A phenylalanine on a loop of the target, a DUF3168 domain-containing protein, is the landmark of this site. The starting nanobody (VHH) gathers its CDR1 and CDR2 loops around that ring and also reaches across a largely hydrophobic patch on the neighboring strands.

Target sequence: MKSLTNELQYKIVQILRNDKDVQSFVDKRIFDQVPEDASFPYISIGSFDITTTPYDCFEIEDVSIQIDVWSRSVGFVEMREISHAVRHCLHNKDFELPNNAAILFIHQISRELRDPDGLTSHAALTFNAVVQIR

Starting nanobody: QVQLQESGGGLVQPGGSLRLSCAASGSTFNIIIMGWYRQVPGKERELVATINVFGDTKFADSARGRFTISRGNAKNTVYLQMNNLKPEDTAVYYCWSREFFRNGEATWGQGTQVTVSS

Predicted starting complex, target first:
């Protein structure tokens, strides 16, 4: 089997880069590895955790995915607008991977943080992907 | 929390048909699988049919070819169409669901009686 996490990451990046609301805030600034000179705002793709749970006759993988939103606008408004756009284009949406695997993304939780520098706002968005292997 | 309500059970003659419905309410967006088990008194619950969030289905051998399972447009309702019913299909039929984030636990309905008898 091909790497599920690599396929999911590629798919997530495609979805985010193709969404007009997300584009309006971050353009194509959606990173696996954030450049040192990255312009704000941007989105980074965090860690993936895979759990195999027996779901009565189906081969389903549960994947936990962190997506981070970074902003240096004053206050939390820009960060929250980007977070909303990310959730809107992923939450409760079905997609397919190339090898006939089906994906459903579900938003789990958002945490809002201010970095120690006092200038950077950060939202940590946790999604779960339900992946049916066919 | 998800709650499940079954309907559609009853008395039917051999060779007849029934359609069971199960409506889910509450936090239903986390439902991954819905389906039906049945239980004859004194025996353990046995799988009848399941359907996942993507529309894939599975059936027990005793149900294959005679029963079909489908989901409603809103995906919060599951239907079991039972055709060519036999006396051995007599049981209490339970709707159940599995949700992610509740690893290892199923939600069960109250059950609906199906009786196949002359």
């Amino acid at each position: 089997m091909k790497s599920l996490t690599n396929e999911l990451q590629y798919k997530i990046v495609q979805i985010l880069r193709n969404d007009k609301d997300v584009q309006s805030f971050v353009d194509k600034r959606i990173f696996d590895q954030v450049p040192e000179d990255a312009s704000f705002p941007y989105i980074s793709i965090g860690s993936f955790d895979i759990t195999t749970t027996p779901y009565d006759c189906f081969e389903i993988e549960d994947v936990s995915i962190q997506i981070d939103v970074w902003s240096r606008s004053v206050g939390f408004v820009e960060m929250r607008e980007i977070s909303h756009a990310v959730r809107h284009c992923l939450h409760n949406k079905d997609f397919e991977l190339p090898n006939n695997a089906a994906i459903l993304f579900i938003h789990q939780i958002s945490r809002e943080l201010r970095d120690p520098d006092g200038l950077t706002s950060h939202a940590a968005l946790t999604f779960n992907a339900v992946v049916q292997i066919r | 929390q998800v709650q499940l309500q079954e309907s559609g059970g009853g008395l039917v003659q051999p060779g007849g048909s029934l359609r069971l419905s199960c409506a889910a309410s509450g936090s239903t967006f986390n439902i991954i699988i819905m389906g039906w088990y049945r239980q004859v008194p004194g025996k353990e619950r046995e799988l009848v049919a399941t359907i996942n969030v993507f529309g894939d289905t599975k059936f027990a051998d005793s149900a294959r070819g005679r029963f079909t399972i489908s989901r409603g447009n809103a995906k919060n309702t599951v239907y079991l169409q039972m055709n060519n019913l036999k006396p051995e299909d007599t049981a209490v039929y339970y709707c159940w669901s599995r949700e992610f984030f509740r690893n290892g636990e199923a939600t069960w309905g109250q059950g609906t009686q199906v009786t196949v008898s002359s």

All structures and binding effects described here are computed, and none is measured.

The loop presents target Y55, D56, C57 and the landmark F58, while the strands present L104, I106, N128, V130 and Q132. Both chains have a D56: the binder's forms a salt bridge with target R134, and the target's with binder R98. Mutations always refer to the binder.

## Variant 1: I51L

I51L, in CDR2, leaves predicted binding about the same. Binder I51 only grazes target F58, and leucine makes no lasting contact, so the position probably contributes little. The salt bridge from binder R98 to target D56 also disappears, at no evident cost. The starting design remains the running best.

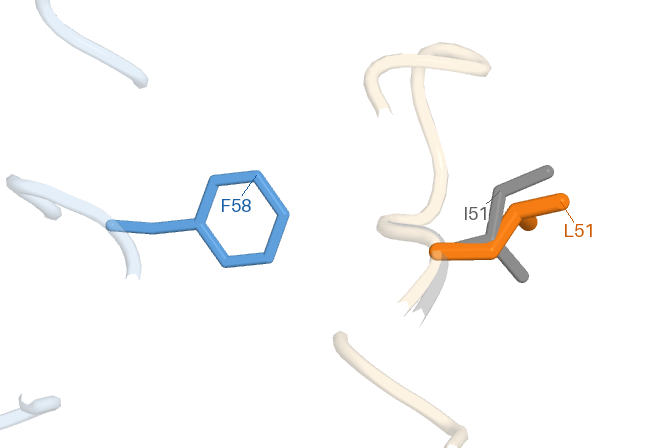
I51L beside target F58, with the old side chain in gray, the new one in orange and the target in blue. Each close-up shows one of several predicted models, with close polar atoms joined by dashes; some don't hold up in repeat predictions, and the text doesn't count them.

## Variant 2: F54E+R98K+F101Y

With F54E+R98K+F101Y, the modelled interface deteriorates sharply, and the binder cannot be placed reliably. In the running best, F54 of CDR2 lies against target A102, I103, L104, V130 and Q132. In CDR3, R98 meets target Y55 and D56, and F101 covers target I106, Q108 and N128. Putting a charged glutamate on a mostly nonpolar patch is a plausible cause, but the three mutations are not tested separately.

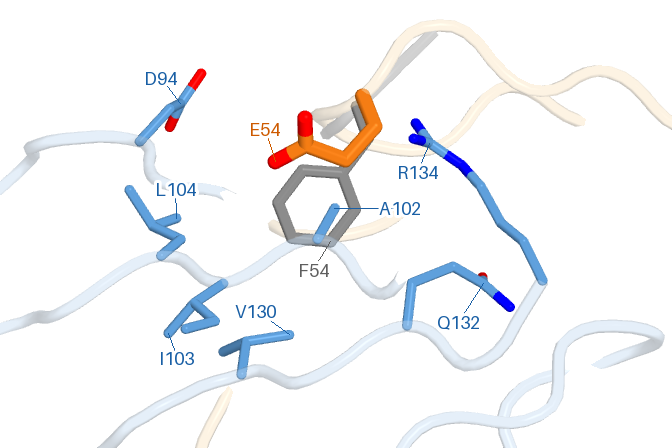
F54E laid onto the earlier pose, among target residues including A102, I103, L104 and V130.

## Variant 3: D56T

D56T, in CDR2, is predicted to weaken binding. The binder's aspartate rests on target F58 and pairs with target R134, whereas the threonine variant has no dependable placement. A neutral side chain cannot keep the salt bridge, which may account for the loss.

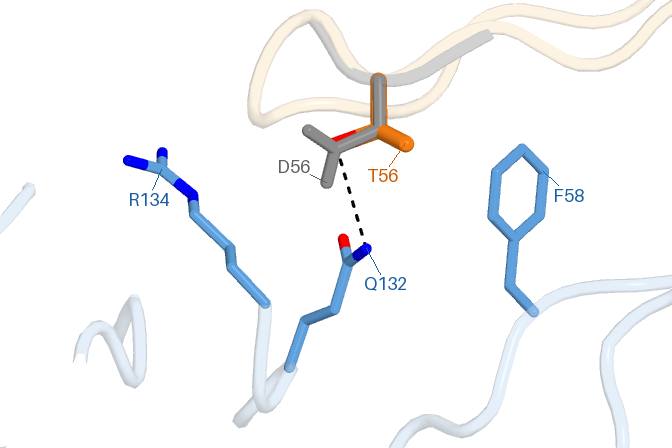
Binder D56T with target F58, Q132 and R134.

## Variant 4: F29G+F54I+F101L

The modelled interaction gets much weaker with F29G+F54I+F101L. Each CDR gives up an aromatic ring: F29 from target I106, F54 from the patch around target L104, and F101 from target I106, Q108 and N128. No trustworthy pose emerges. Reduced hydrophobic coverage of the strands is a reasonable explanation, although no single mutation can be blamed.

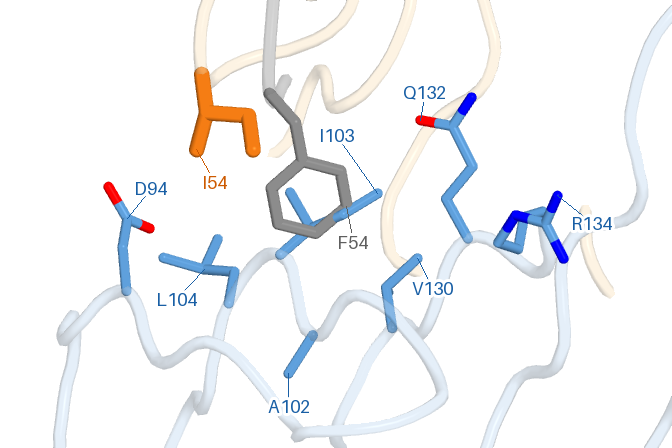
F54I with target residues including A102, I103, L104, V130 and Q132.

## Variant 5: F100V

F100V, in CDR3, is expected to enhance affinity. The phenylalanine touches target I106, N128 and V130, while valine keeps only I106, so the contacts alone do not explain the gain. A compact hydrophobic side chain may simply fit more easily against the strands. This variant becomes the running best.

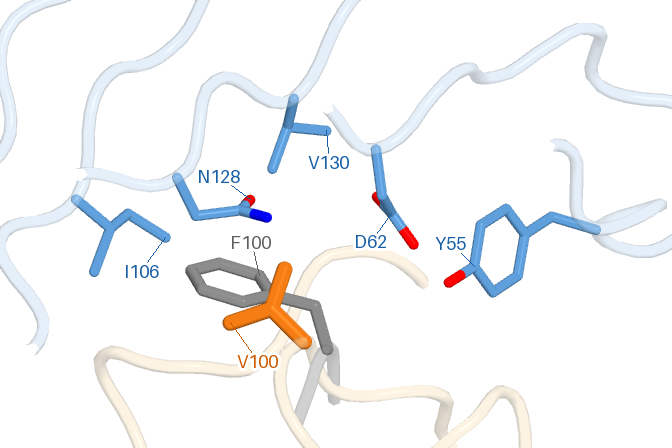
F100V with target Y55, D62, I106, N128 and V130.

## Variant 6: F29D+I33V+K58Y

The modelled interface improves with F29D+I33V+K58Y, and all three mutations are carried forward. In CDR1, F29 lies against target N92 in the running best, and its replacement, aspartate, hydrogen-bonds to target H91 and N92. Binder V33 keeps the isoleucine's contacts with target Y55 and F58 but no longer reaches I60.

In CDR2, K58 touches target C57 and F58, while tyrosine touches only C57. Binder D56 also gains a hydrogen bond to target Q132. The new polar bonds plausibly help, but this variant cannot apportion the credit.

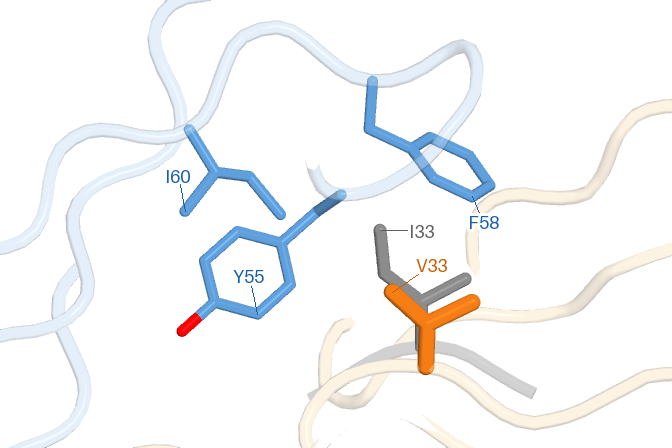
I33V with target Y55, F58 and I60.

## Variant 7: D56T

On the updated running best, D56T is predicted to weaken binding greatly. The aspartate's contacts with target F58, Q132 and R134 are gone, and the binder adopts a different pose in which threonine hydrogen-bonds to target D62. Together with variant 3, this suggests that the carboxylate helps fix the binder's orientation.

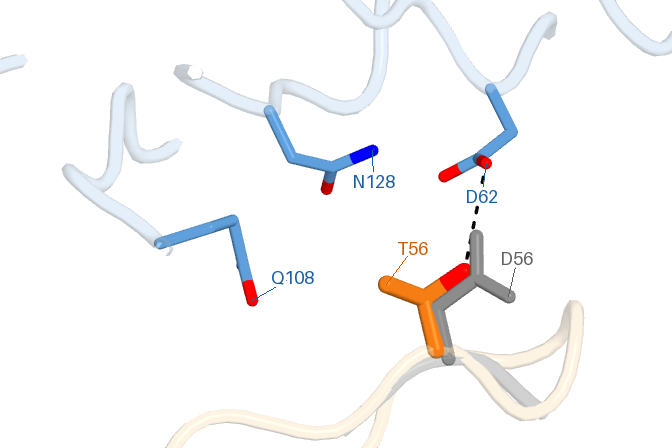
Binder D56T, with the old binder laid onto the new pose, near target D62, Q108 and N128.

## Variant 8: V33T+I51V+Y58D

V33T+I51V+Y58D makes little difference to expected affinity and is not kept. Threonine, similar in shape to valine, stays against target Y55 and F58 and adds a hydrogen bond to target D56. Binder V51 still just brushes target F58, and binder D58 touches target C57 as tyrosine does. The extra hydrogen bond may only repay the cost of taking a hydroxyl out of water.

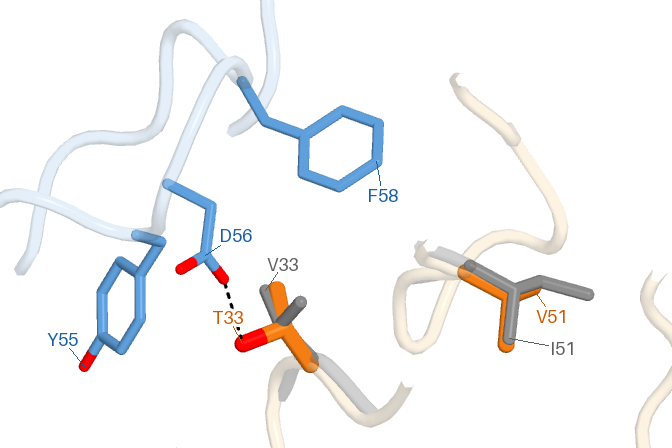
V33T and I51V with target Y55, D56 and F58.

## Variant 9: F101G

The modelled interaction holds steady with F101G, so the running best keeps F101. The ring's packing against target I106, Q108 and N128 gives way to a faint touch on target D62. Meanwhile, binder N30 gains a hydrogen bond to target Q108, binder I32 reaches target I60, and binder V100 reaches target N128. These contacts may compensate for the missing ring.

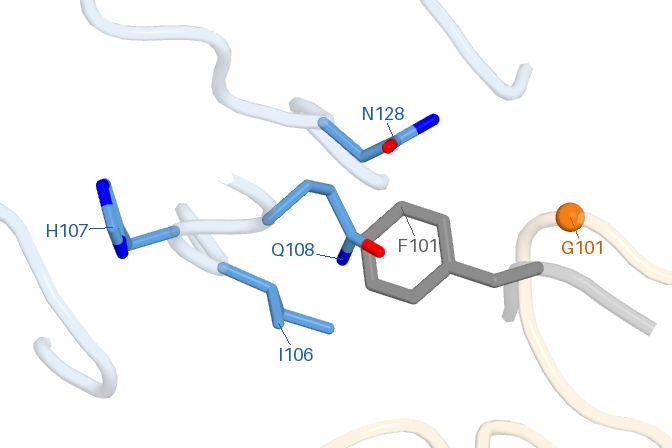
F101G with target I106, H107, Q108 and N128.

## Variant 10: V33I

V33I, which restores the starting residue, is expected to reduce affinity. Both side chains sit against target Y55 and F58, but with isoleucine, binder T50 loses contact with target F58. The extra carbon may crowd the space around that ring. Because this reversal isolates position 33, it supports a share for I33V in the gain of variant 6, and valine stays.

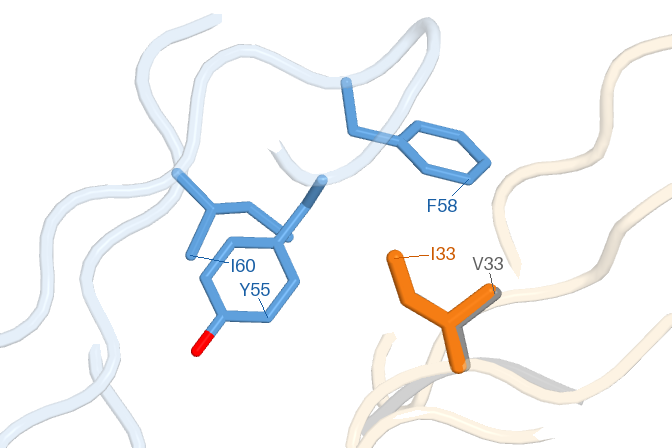
V33I with target Y55, F58 and I60.

## Variant 11: I32V+T57I+Y58L

Predicted binding is essentially unchanged by I32V+T57I+Y58L. In CDR1, V32 retains target Y55 and V130 and adds I60. In CDR2, position 57 only skims target F58 before and after, while L58 touches target F58 as well as C57. Binder V100 also picks up target N128. The added contacts bring no net benefit, and the running best stands.

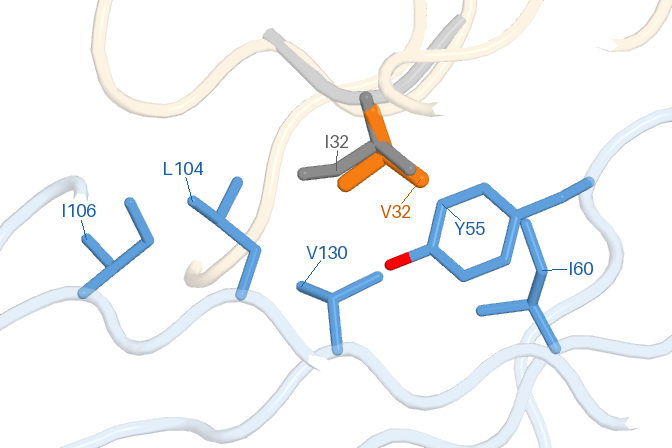
I32V with target Y55, I60, L104, I106 and V130.

## Variant 12: R98Q

With R98Q, in CDR3, the modelled interaction gets stronger, giving a new running best. Glutamine stays against target Y55 and trades the salt bridge with target D56 for hydrogen bonds to the backbone of target P54 and D56. Binder V100 also gains contact with target N128. The shorter, neutral amide probably matches the loop's backbone well and costs less to bury than a charge.

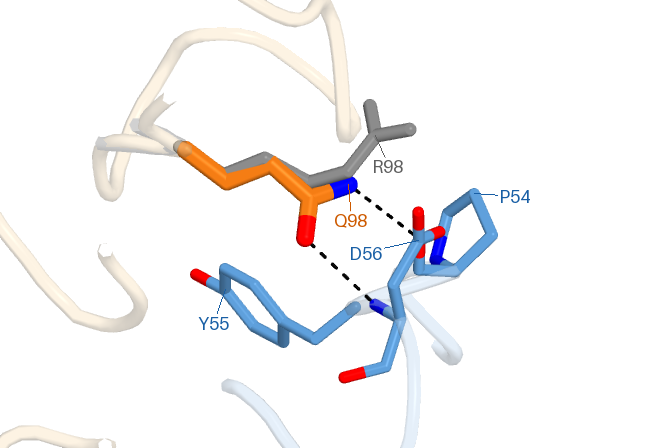
R98Q with target P54, Y55 and D56.

## Variant 13: F101N

F101N has no appreciable effect on the modelled interface and is not carried forward. Asparagine replaces the ring's packing on the strands with a hydrogen bond to target N128. As with glycine, binder N30 bonds to target Q108 and binder I32 reaches target I60, again suggesting that other contacts can stand in for this ring.

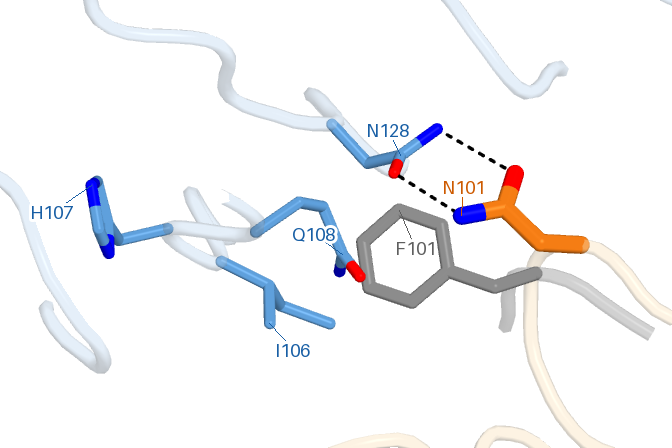
F101N with target I106, H107, Q108 and N128.

## Variant 14: Y58R

Expected affinity stays about level with Y58R, and tyrosine is retained. Arginine touches target F58 in addition to C57 but forms no salt bridge. Along with the aspartate and leucine variants, this suggests that binder position 58 cares little about charge or shape.

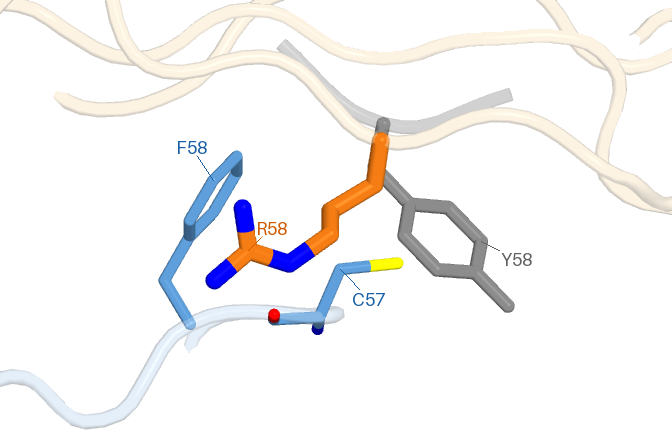
Binder Y58R with target C57 and F58.

## Variant 15: Q98F

Q98F makes the modelled interface deteriorate severely. Phenylalanine lies against target T53, P54 and Y55, but its ring cannot make glutamine's hydrogen bonds to the backbone. Binder I32 and V33 both lose target Y55, and binder W96 shifts from target D56 to Y55. The bulky ring seems both to remove a polar anchor and to disturb the packing around the loop.

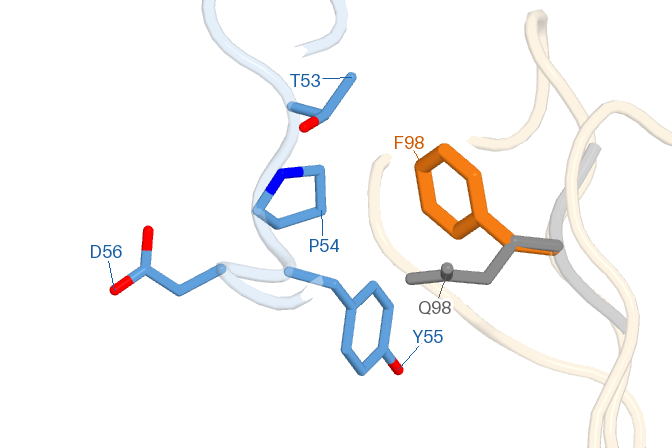
Q98F with target T53, P54, Y55 and D56.

## The final design

The overall best is variant 12, which carries F29D+I33V+K58Y+R98Q+F100V. It is predicted to bind far more strongly than the starting nanobody, with moderate confidence in the modelled interface.

Final sequence: QVQLQESGGGLVQPGGSLRLSCAASGSTDNIIVMGWYRQVPGKERELVATINVFGDTYFADSARGRFTISRGNAKNTVYLQMNNLKPEDTAVYYCWSQEVFRNGEATWGQGTQVTVSS

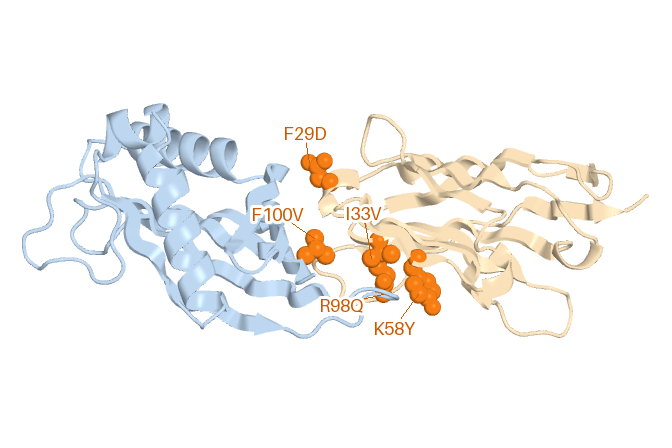
The whole final complex, with the target in pale blue, the binder in pale orange and the side chains that differ from the start as orange spheres.

## What this target wants

At the target loop, the predictions favor close fit and backbone hydrogen bonds. Binder position 33 does better with valine than isoleucine against target Y55 and F58, and position 98 does better with glutamine than arginine. Binder I32, T50, N52 and W96 surround this loop, joined by framework Y37 and L47, though of these only I32 is varied.

Toward the strands, the predictions favor aspartate at binder position 56, facing target Q132 and R134, and a compact valine at position 100, against target I106. Binder F54 on the hydrophobic patch and D29 beside target H91 and N92 also look worth keeping, although both are changed only alongside other mutations. Binder positions 51, 58 and 101 appear tolerant.

The modelled results argue against replacing binder D56 with a neutral threonine, placing an aromatic ring at 98, enlarging the valines at 33 or 100, or removing the rings at 29, 54 and 101 together.